The starting design was a 121-residue nanobody (VHH) set against a DUF3192 domain-containing protein from Halieaceae.

Target sequence: MMLNRAAVLALVSLAGCAGVPDATDISEEISRGMNYEEIFVMLSDYEMERDFRGDATALQFCSGSNKNAEYVIVWFIGDQVEGVSQYYKEIPSDERCGWFFGEVDWAQAPTAVKTELYIE

Starting nanobody: QVQLQESGGGLVQAGGSLRLSCAASGRDLELKAMGWFRQAPGTEREFVAAIDTDDGTTYYADSVKGRFTISIDKAKNTVYLQMNSLKPEDTAVYYCAALFEDEEGFTRPYWGQGTQVTVSS

Structure prediction before any mutation:
């Protein structure tokens, strides 16, 4: 577990100089059962958007620009991660990815979230 | 509640100039960036220009570089777009946009109602 903290520190250093790491790469570090605060701290350098429905939260974040802007949705029930989804957009060169967050499609949420929202 | 108030659109001859302005208001929100997008009939809305509020970095679509200049008065949360050397292809509805961050650190864009710019030959 100590190696993960050193690797995280190295990634943070690179992000400070060249931007943030790819959103899809960071999404691989997000697991069911992590809490909202852990995710918020992990993503503190990313542009983020969130939407709510009932007790569920869809937290989006993004990275990149141009033809390779990457978007990740972290799905929560209450304080707990239930899963992640990814999507991609072509956006104009050099623009902030945060201008272009897609609307959350709750029908594509993980099964546990859909069950919580009465989407049987 | 965020409100964006655009002004300065109109009809102008090719080669002419217009200056658009847009004031943003929003309580308990931090303004991160402002910009302009445009949409001509039958097309998708396209990026024109934006400015970051923290360091003043500007961004322009290739189609407007060298002709348009964006600036901001941070004290008034007001963005300006000086449009010079206008072409008929610049004819569109121009939308002011503002990227606000809420108290919890989340960002989202807000859009104005749009102002018509028409460039005649």
């Amino acid at each position: 577990m100590m190696l993960n903290r050193a690797a995280v520190l190295a990634l943070v250093s690179l992000a400070g100089c060249a931007g943030v790491p790819d959103a899809t790469d960071i999404s691989e570090e997000i697991s069911r059962g992590m809490n909202y605060e852990e995710i918020f701290v992990m993503l503190s350098d990313y542009e983020m958007e969130r939407d709510f429905r009932g007790d569920a939260t869809a937290l989006q974040f993004c990275s990149g620009s141009n033809k390779n802007a990457e978007y990740v949705i972290v799905w929560f029930i209450g304080d707990q991660v239930e899963g992640v989804s990814q999507y991609y957009k072509e956006i104009p060169s050099d623009e902030r990815c945060g201008w272009f967050f897609g609307e959350v499609d709750w029908a594509q949420a993980p099964t546990a979230v859909k069950t919580e929202l009465y989407i049987e | 509640q965020v409100q964006l108030q655009e002004s300065g659109g109109g009809l102008v001859q090719a080669g002419g100039s217009l200056r658009l302005s847009c004031a943003a208001s929003g309580r308990d929100l931090e303004l991160k960036a402002m910009g302009w997008f445009r949409q001509a009939p039958g097309t998708e809305r396209e990026f024109v220009a934006a400015i970051d509020t923290d360091d003043g970095t500007t961004y322009y679509a290739d189609s407007v570089k060298g002709r348009f200049t964006i600036s901001i008065d941070k004290a008034k949360n007001t963005v300006y777009l000086q449009m010079n050397s206008l072409k008929p292809e610049d004819t569109a509805v121009y939308y002011c946009a503002a990227l606000f961050e809420d108290e919890e650190g989340f960002t989202r864009p807000y859009w104005g109602q749009g102002t018509q710019v028409t460039v005649s030959s």

Binding was never measured, and every structure and effect described here was predicted by computation. Residues are numbered sequentially along each chain, not by an antibody scheme.

The nanobody sat around the target's Trp99, cupping it with Ala33, Phe37, Ala97, Leu99 and Pro109. On one side, binder Phe47 and Tyr59 lay against the target loop from Pro92 to Glu95, and binder Asp52 formed a salt bridge with target Arg96. On the other, CDR3 ran along the target strand from Met48 to Arg50, holding it through Glu104, Phe106 and Thr107. Each trial started from the best design so far.

## Trial 1: L99V

L99V shortened a CDR3 leucine that rested against target Arg96 and Trp99. With this change, the nanobody likely ranked below the starting design as a binder, so leucine stayed. The variant could not be placed reliably on the target. Valine branches closer to the backbone and may have lacked the reach to cover the tryptophan.

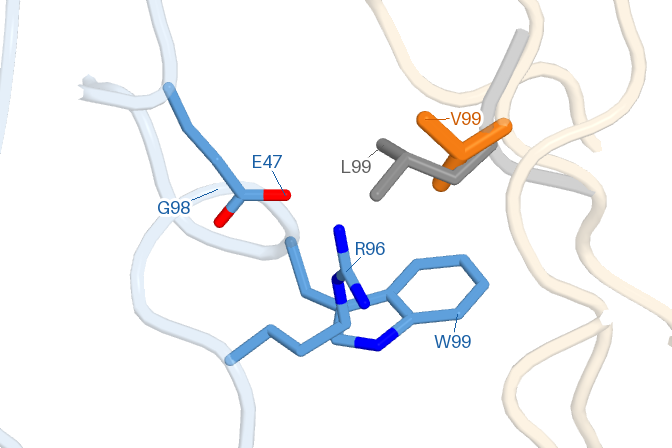
L99V laid onto the earlier pose, with the old side chain gray, the new one orange, and target Glu47, Arg96, Gly98 and Trp99 blue. In every panel, a dashed line is a polar contact in that particular model; the discussion ignores those that don't recur across predictions.

## Trial 2: P109K

P109K replaced a CDR3 proline that lay against target Trp99. Predicted binding improved, and the change was carried forward. Lys109 still touched Trp99 and added a hydrogen bond to its backbone, while binder Ala50 also came into contact with it. The gain probably reflected lysine's ability to pack with its carbon chain while donating a hydrogen bond, which proline cannot do.

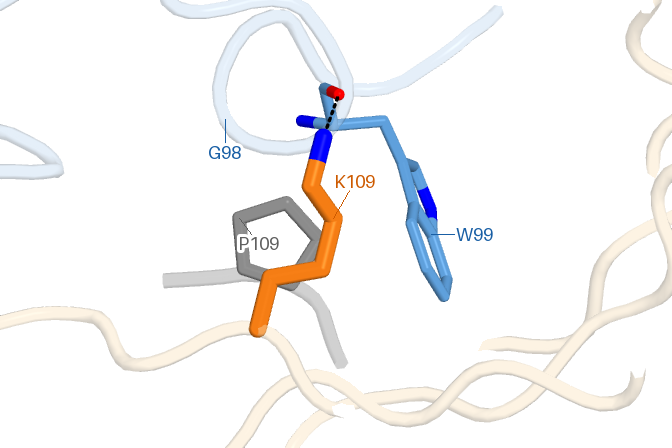
P109K with target Gly98 and Trp99.

## Trial 3: L99I

L99I exchanged the binder leucine covering target Trp99 for its isomer. With isoleucine in place, modelled binding fell sharply, and the change was dropped. No dependable binding arrangement emerged. Since size and hydrophobicity were preserved, the likely problem was shape: isoleucine, like valine, branches at the beta carbon.

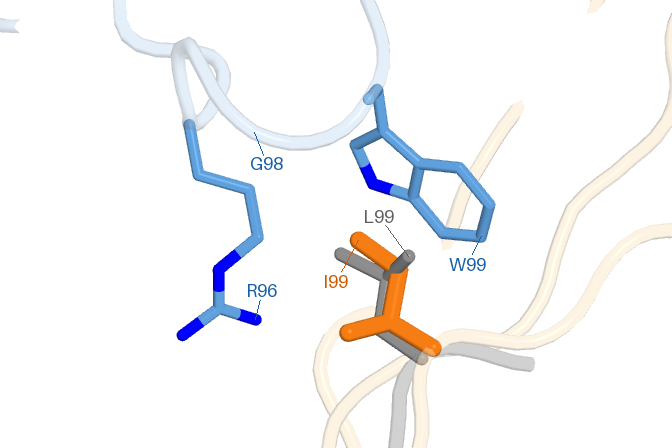
L99I with target Arg96, Gly98 and Trp99.

## Trial 4: G35R, L99V and T107A

G35R altered a CDR1 glycine that grazed target Trp99, L99V the leucine packed against that tryptophan, and T107A a threonine hydrogen-bonded to the backbone of target Met48. The variant likely ranked far below the best design so far and was set aside. Its position on the target was uncertain. L99V had already hurt alone, and arginine may have crowded the pocket, but their shares could not be separated.

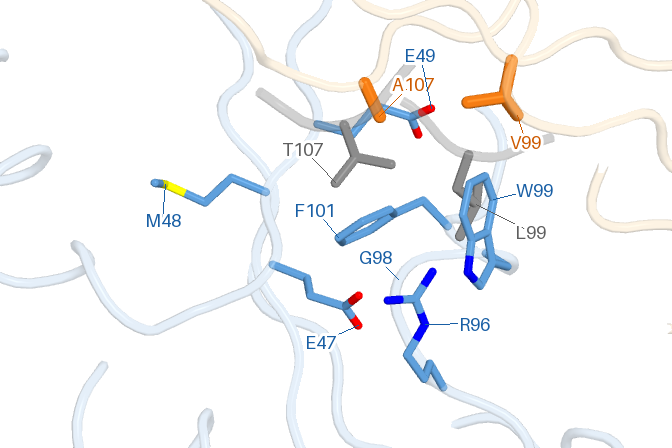
T107A and L99V with target Glu47 to Glu49, Arg96 and Trp99.

## Trial 5: Y59L, F106Y and K109R

Y59L replaced a tyrosine lying on target Asp94 and Glu95. F106Y added a hydroxyl to the ring nestled among target Phe40, Met48, Glu49, Arg50 and Leu59, and K109R replaced the lysine bonded to target Trp99. Computed binding deteriorated greatly, and none was kept. There was no trustworthy complex to inspect. Burying a hydroxyl could have been costly, but any of the three might have been responsible.

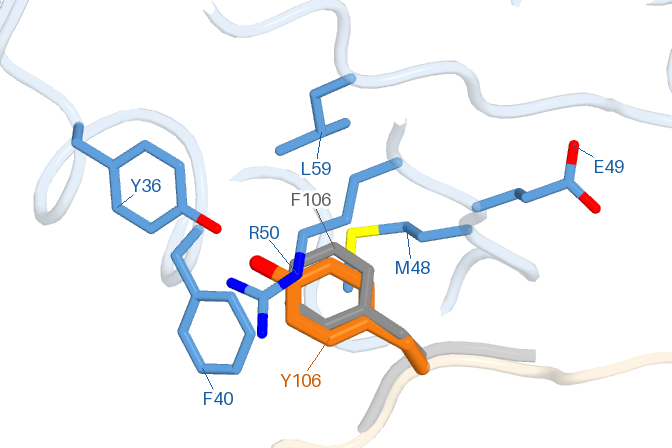
F106Y laid onto the earlier pose, with target Tyr36, Phe40, Met48, Arg50 and Leu59.

## Trial 6: A33D, G35Y and T107F

A33D and G35Y changed two small CDR1 residues, the first packed against target Trp99 and the second just brushing it. T107F replaced the threonine bonded to the backbone of target Met48. With these in place, predicted binding fell steeply, and all were discarded. The nanobody found no convincing placement. Charge and bulk plausibly spoiled the tryptophan pocket, though neither CDR1 change was tried alone.

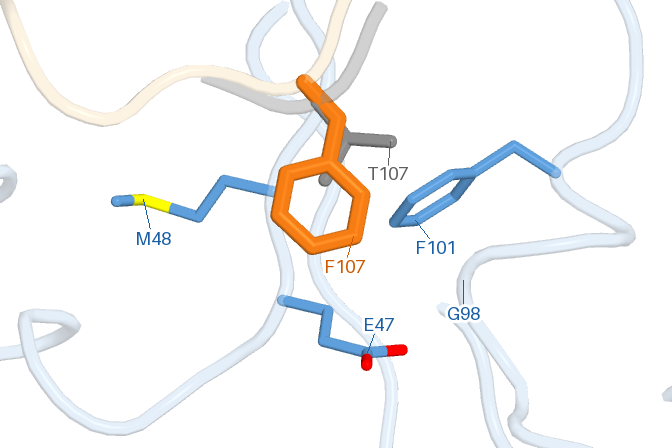
T107F with target Glu47, Met48, Gly98 and Phe101.

## Trial 7: Y59T

Y59T removed the CDR2 aromatic ring that leaned on target Asp94 and Glu95. With it, the nanobody likely ranked above the best design so far, and it took that place. Thr59 packed against target Glu95 and hydrogen-bonded to it. A short hydroxyl-bearing side chain seemed to suit this acidic loop better than a large ring.

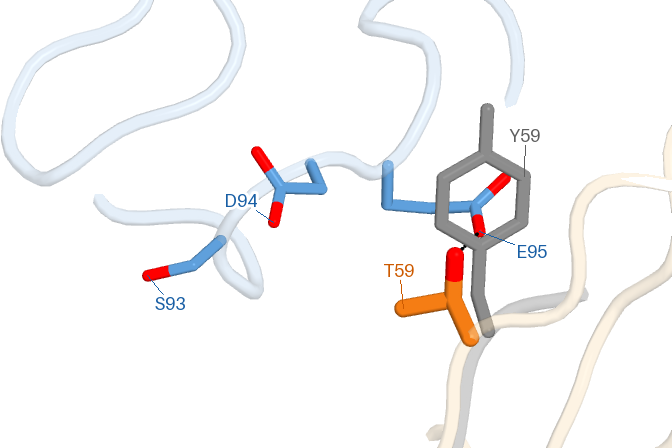
Y59T with target Ser93, Asp94 and Glu95.

## Trial 8: K32L

K32L changed a CDR1 lysine whose backbone hydrogen-bonded to target Arg96. Predicted binding remained comparable, and the change was not adopted. Leu32 lacked that bond and only brushed target Glu47 and Arg96, which suggested that neither the bond nor the lysine's charge contributed much.

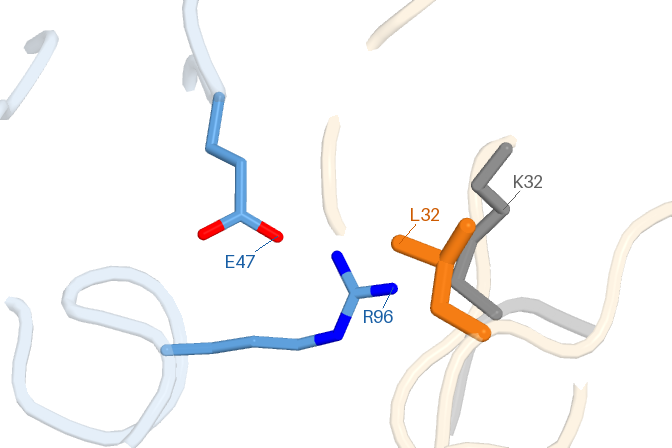
K32L with target Glu47 and Arg96.

## Trial 9: E104L

E104L replaced the CDR3 glutamate that formed a salt bridge with target Arg50. With leucine there, modelled binding fell, so glutamate stayed. Leu104 made only glancing contact with target Phe40 and Arg50, apparently too little to repay the lost charge pair.

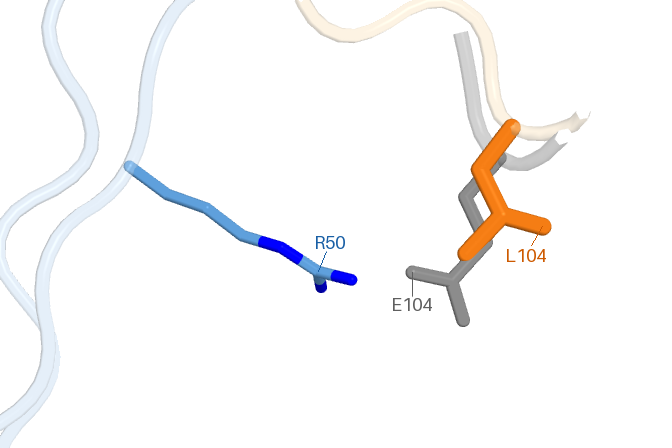
E104L with target Arg50.

## Trial 10: F100Y

F100Y added a hydroxyl to the binder's Phe100, a CDR3 residue with no consistent target contact. The variant likely ranked alongside the best design so far and was not retained. Tyrosine did not engage the target either, so its hydroxyl presumably had nothing to add.

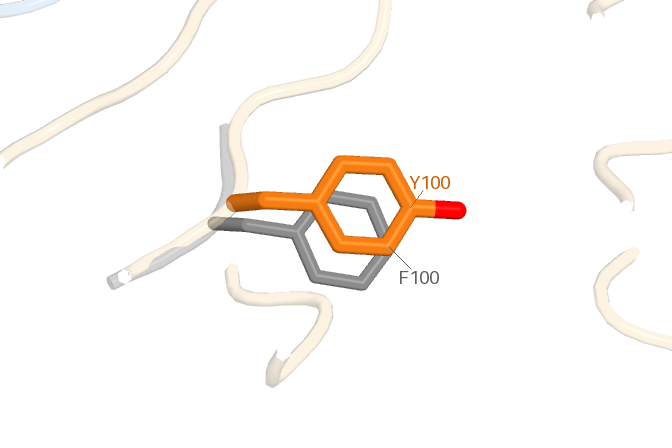
F100Y, with no target residue near enough to show.

## Trial 11: D52T, A98S and E104W

D52T and E104W replaced the binder's salt-bridge partners for target Arg96 and Arg50, respectively, while A98S changed an alanine that skimmed target Trp99. Computed binding deteriorated severely, and the set was dropped. Thr52 hardly reached Arg96, Ser98 still only skimmed Trp99, and Trp104 lay against Arg50. Binder Thr59 also stopped packing against target Glu95. Losing both salt bridges was the likeliest cause, although no single change was isolated.

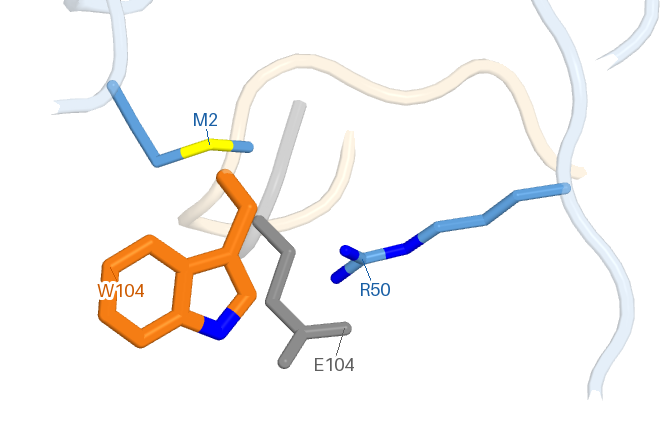
E104W with target Met2 and Arg50, the old binder laid onto the new pose.

## Trial 12: D28N

D28N neutralized a CDR1 aspartate that had no regular contact with the target. With asparagine in place, predicted binding stayed level, and Asp28 was kept. Asn28 likewise stayed out of the interface, which probably explained the lack of effect.

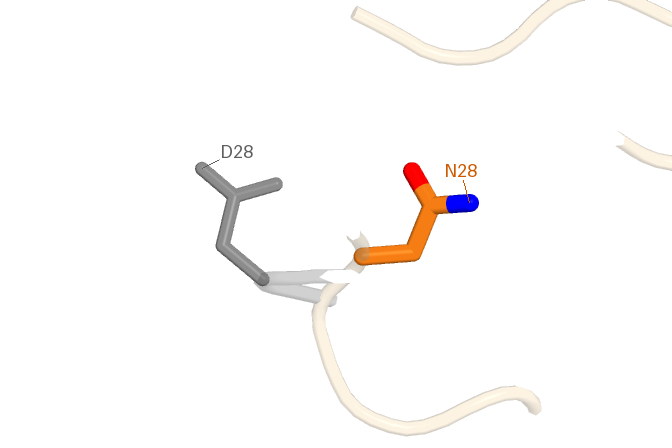
D28N, the old binder laid onto the new pose, with no target residue close enough to draw.

## Trial 13: K109W

K109W replaced the lysine that packed against target Trp99 and bonded to its backbone. The variant likely ranked far below the best design so far, so lysine stayed. No reliable complex was obtained. A rigid indole probably could not reproduce the lysine's hydrogen bond and may have crowded the pocket's rim.

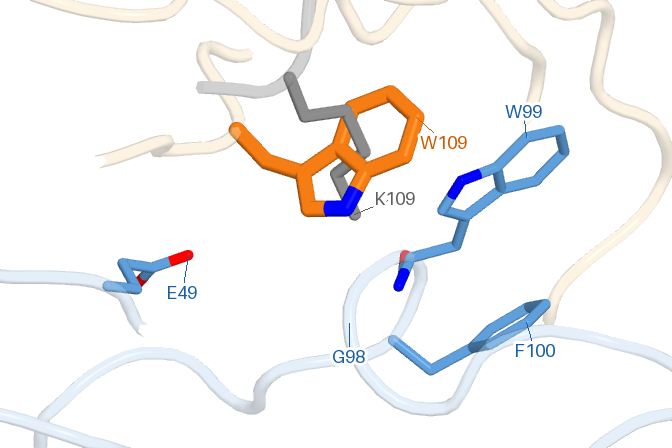
K109W with target Glu49, Gly98, Trp99 and Phe100.

## Trial 14: E30I, K32L and E101R

E30I in CDR1 and E101R in CDR3 replaced glutamates without lasting target contacts, and K32L again changed the lysine whose backbone bonded to target Arg96. Predicted binding improved, and all three were carried forward. Ile30 stayed off the target, Leu32 grazed target Glu47 and Arg96, and Arg101 grazed target Tyr46 and Glu47. Binder Thr107 lost its side-chain hydrogen bond to target Met48.

These contacts did not explain the gain. K32L alone had been neutral, so one possibility was that a less negative binder better suited this acidic target.

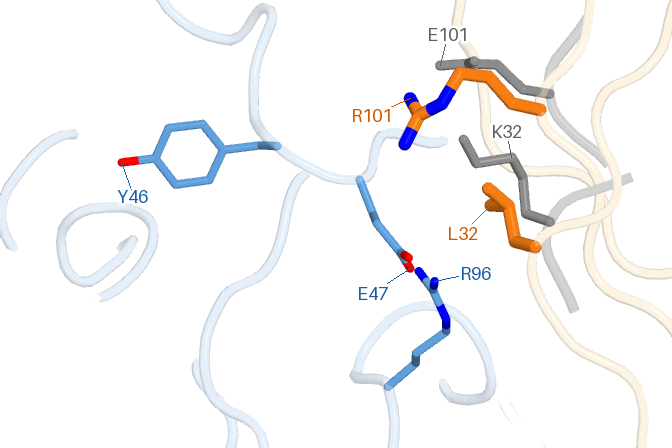
K32L and E101R with target Tyr46, Glu47 and Arg96.

## Trial 15: F106Q

F106Q put a polar amide where the CDR3 ring had packed against target Phe40, Met48, Glu49 and Arg50. With glutamine in place, modelled binding fell sharply, and phenylalanine was retained. Gln106 lay against target Arg50 and hydrogen-bonded to its side chain and backbone, and binder Thr107 regained its side-chain bond to target Met48. The added bonds apparently could not replace hydrophobic packing on Phe40 and Met48.

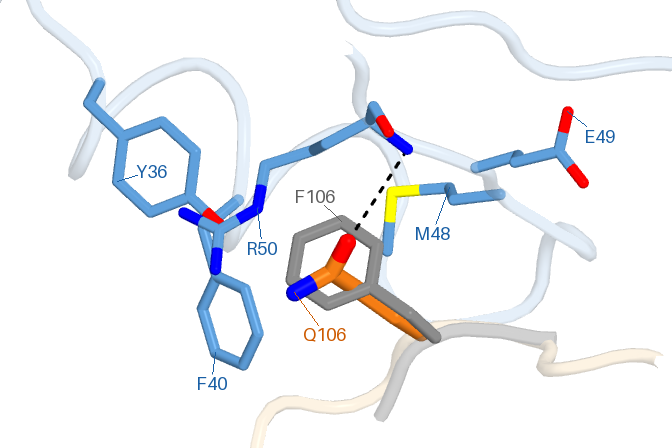
F106Q with target Tyr36, Phe40 and Met48 to Arg50.

## Trial 16: T107F

T107F, now alone, changed the threonine paired backbone to backbone with target Met48. The variant likely ranked below the best design so far and was not kept. Phe107 preserved the pairing and packed against target Glu47 and Gly98, but binder Leu99 lost its contact with Gly98. The ring may have gained its place at the leucine's expense.

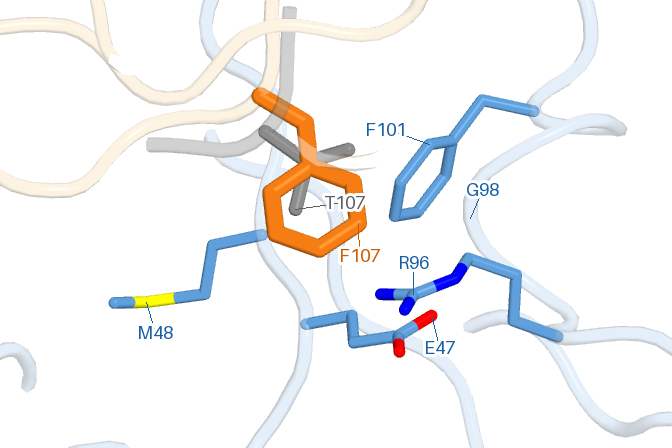
T107F with target Glu47, Met48, Arg96, Gly98 and Phe101.

## Trial 17: L99P

L99P replaced the leucine that by now touched target Arg96, Gly98 and Trp99. Computed binding deteriorated greatly, and leucine stayed. The variant had no well-defined position on the target. Proline probably removed the packing, and it may also have distorted the base of CDR3 by restricting the backbone.

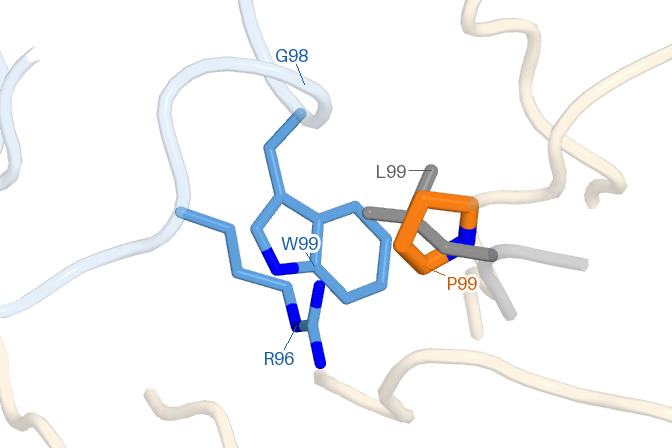
L99P laid onto the earlier pose, with target Arg96, Gly98 and Trp99.

## Trial 18: A33G, E104D and K109S

A33G and K109S shortened two residues packed against target Trp99, the lysine also bonding to its backbone. E104D shortened the partner of target Arg50. With these in place, predicted binding fell steeply, and none was adopted. Asp104 kept the salt bridge, but Gly33 scarcely reached Trp99 and Ser109 lost steady contact. Packing of binder Ala50 on target Trp99 and binder Thr59 on target Glu95 also disappeared. A loosened tryptophan pocket seemed the likeliest cause, though the changes were not separated.

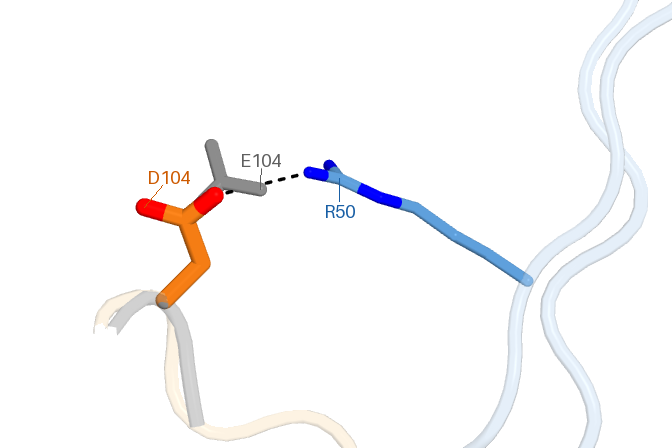
E104D with target Arg50.

## The final design and what the predictions favored

The best design overall came from trial 14 and carried E30I, K32L, Y59T, E101R and P109K. It was predicted to bind far better than the start, with moderate confidence in the modelled interface.

Final nanobody: QVQLQESGGGLVQAGGSLRLSCAASGRDLILLAMGWFRQAPGTEREFVAAIDTDDGTTTYADSVKGRFTISIDKAKNTVYLQMNSLKPEDTAVYYCAALFRDEEGFTRKYWGQGTQVTVSS

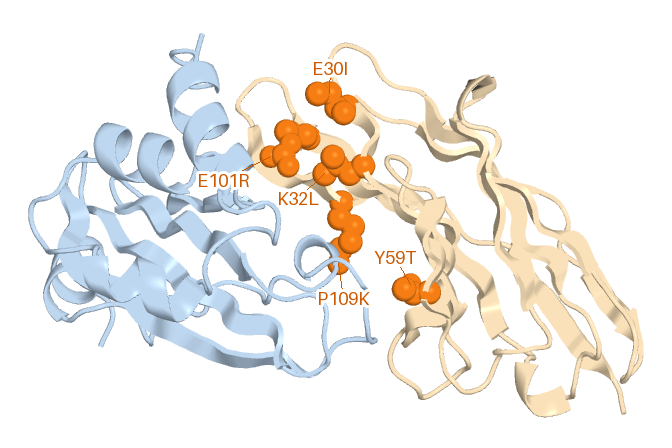
The final complex, with the target pale blue, the binder pale orange and side chains that differ from the start as orange spheres.

Above all, the predictions favored a close-fitting pocket for target Trp99, lined by binder Ala33, Phe37, Ala50, Ala97, Leu99 and Lys109. Binder position 99 preferred leucine to valine, isoleucine or proline. Position 109 did best with lysine, which both packed and donated a hydrogen bond.

Along the target strand, they favored a hydrophobic ring at binder position 106, an acid at 104 facing target Arg50, and threonine over a bulky ring at 107. At the target loop, binder Thr59 did better than tyrosine, alongside the retained Phe47 and Asp52. Less negative charge around the interface may also have helped.

The changes to avoid were those that reshaped the tryptophan pocket, gave up salt bridges to the target's arginines, or traded the packing of binder Phe106 for hydrogen bonds. Bulk or charge at binder positions 33 and 35 also looked unfavorable, but was tried only in combination.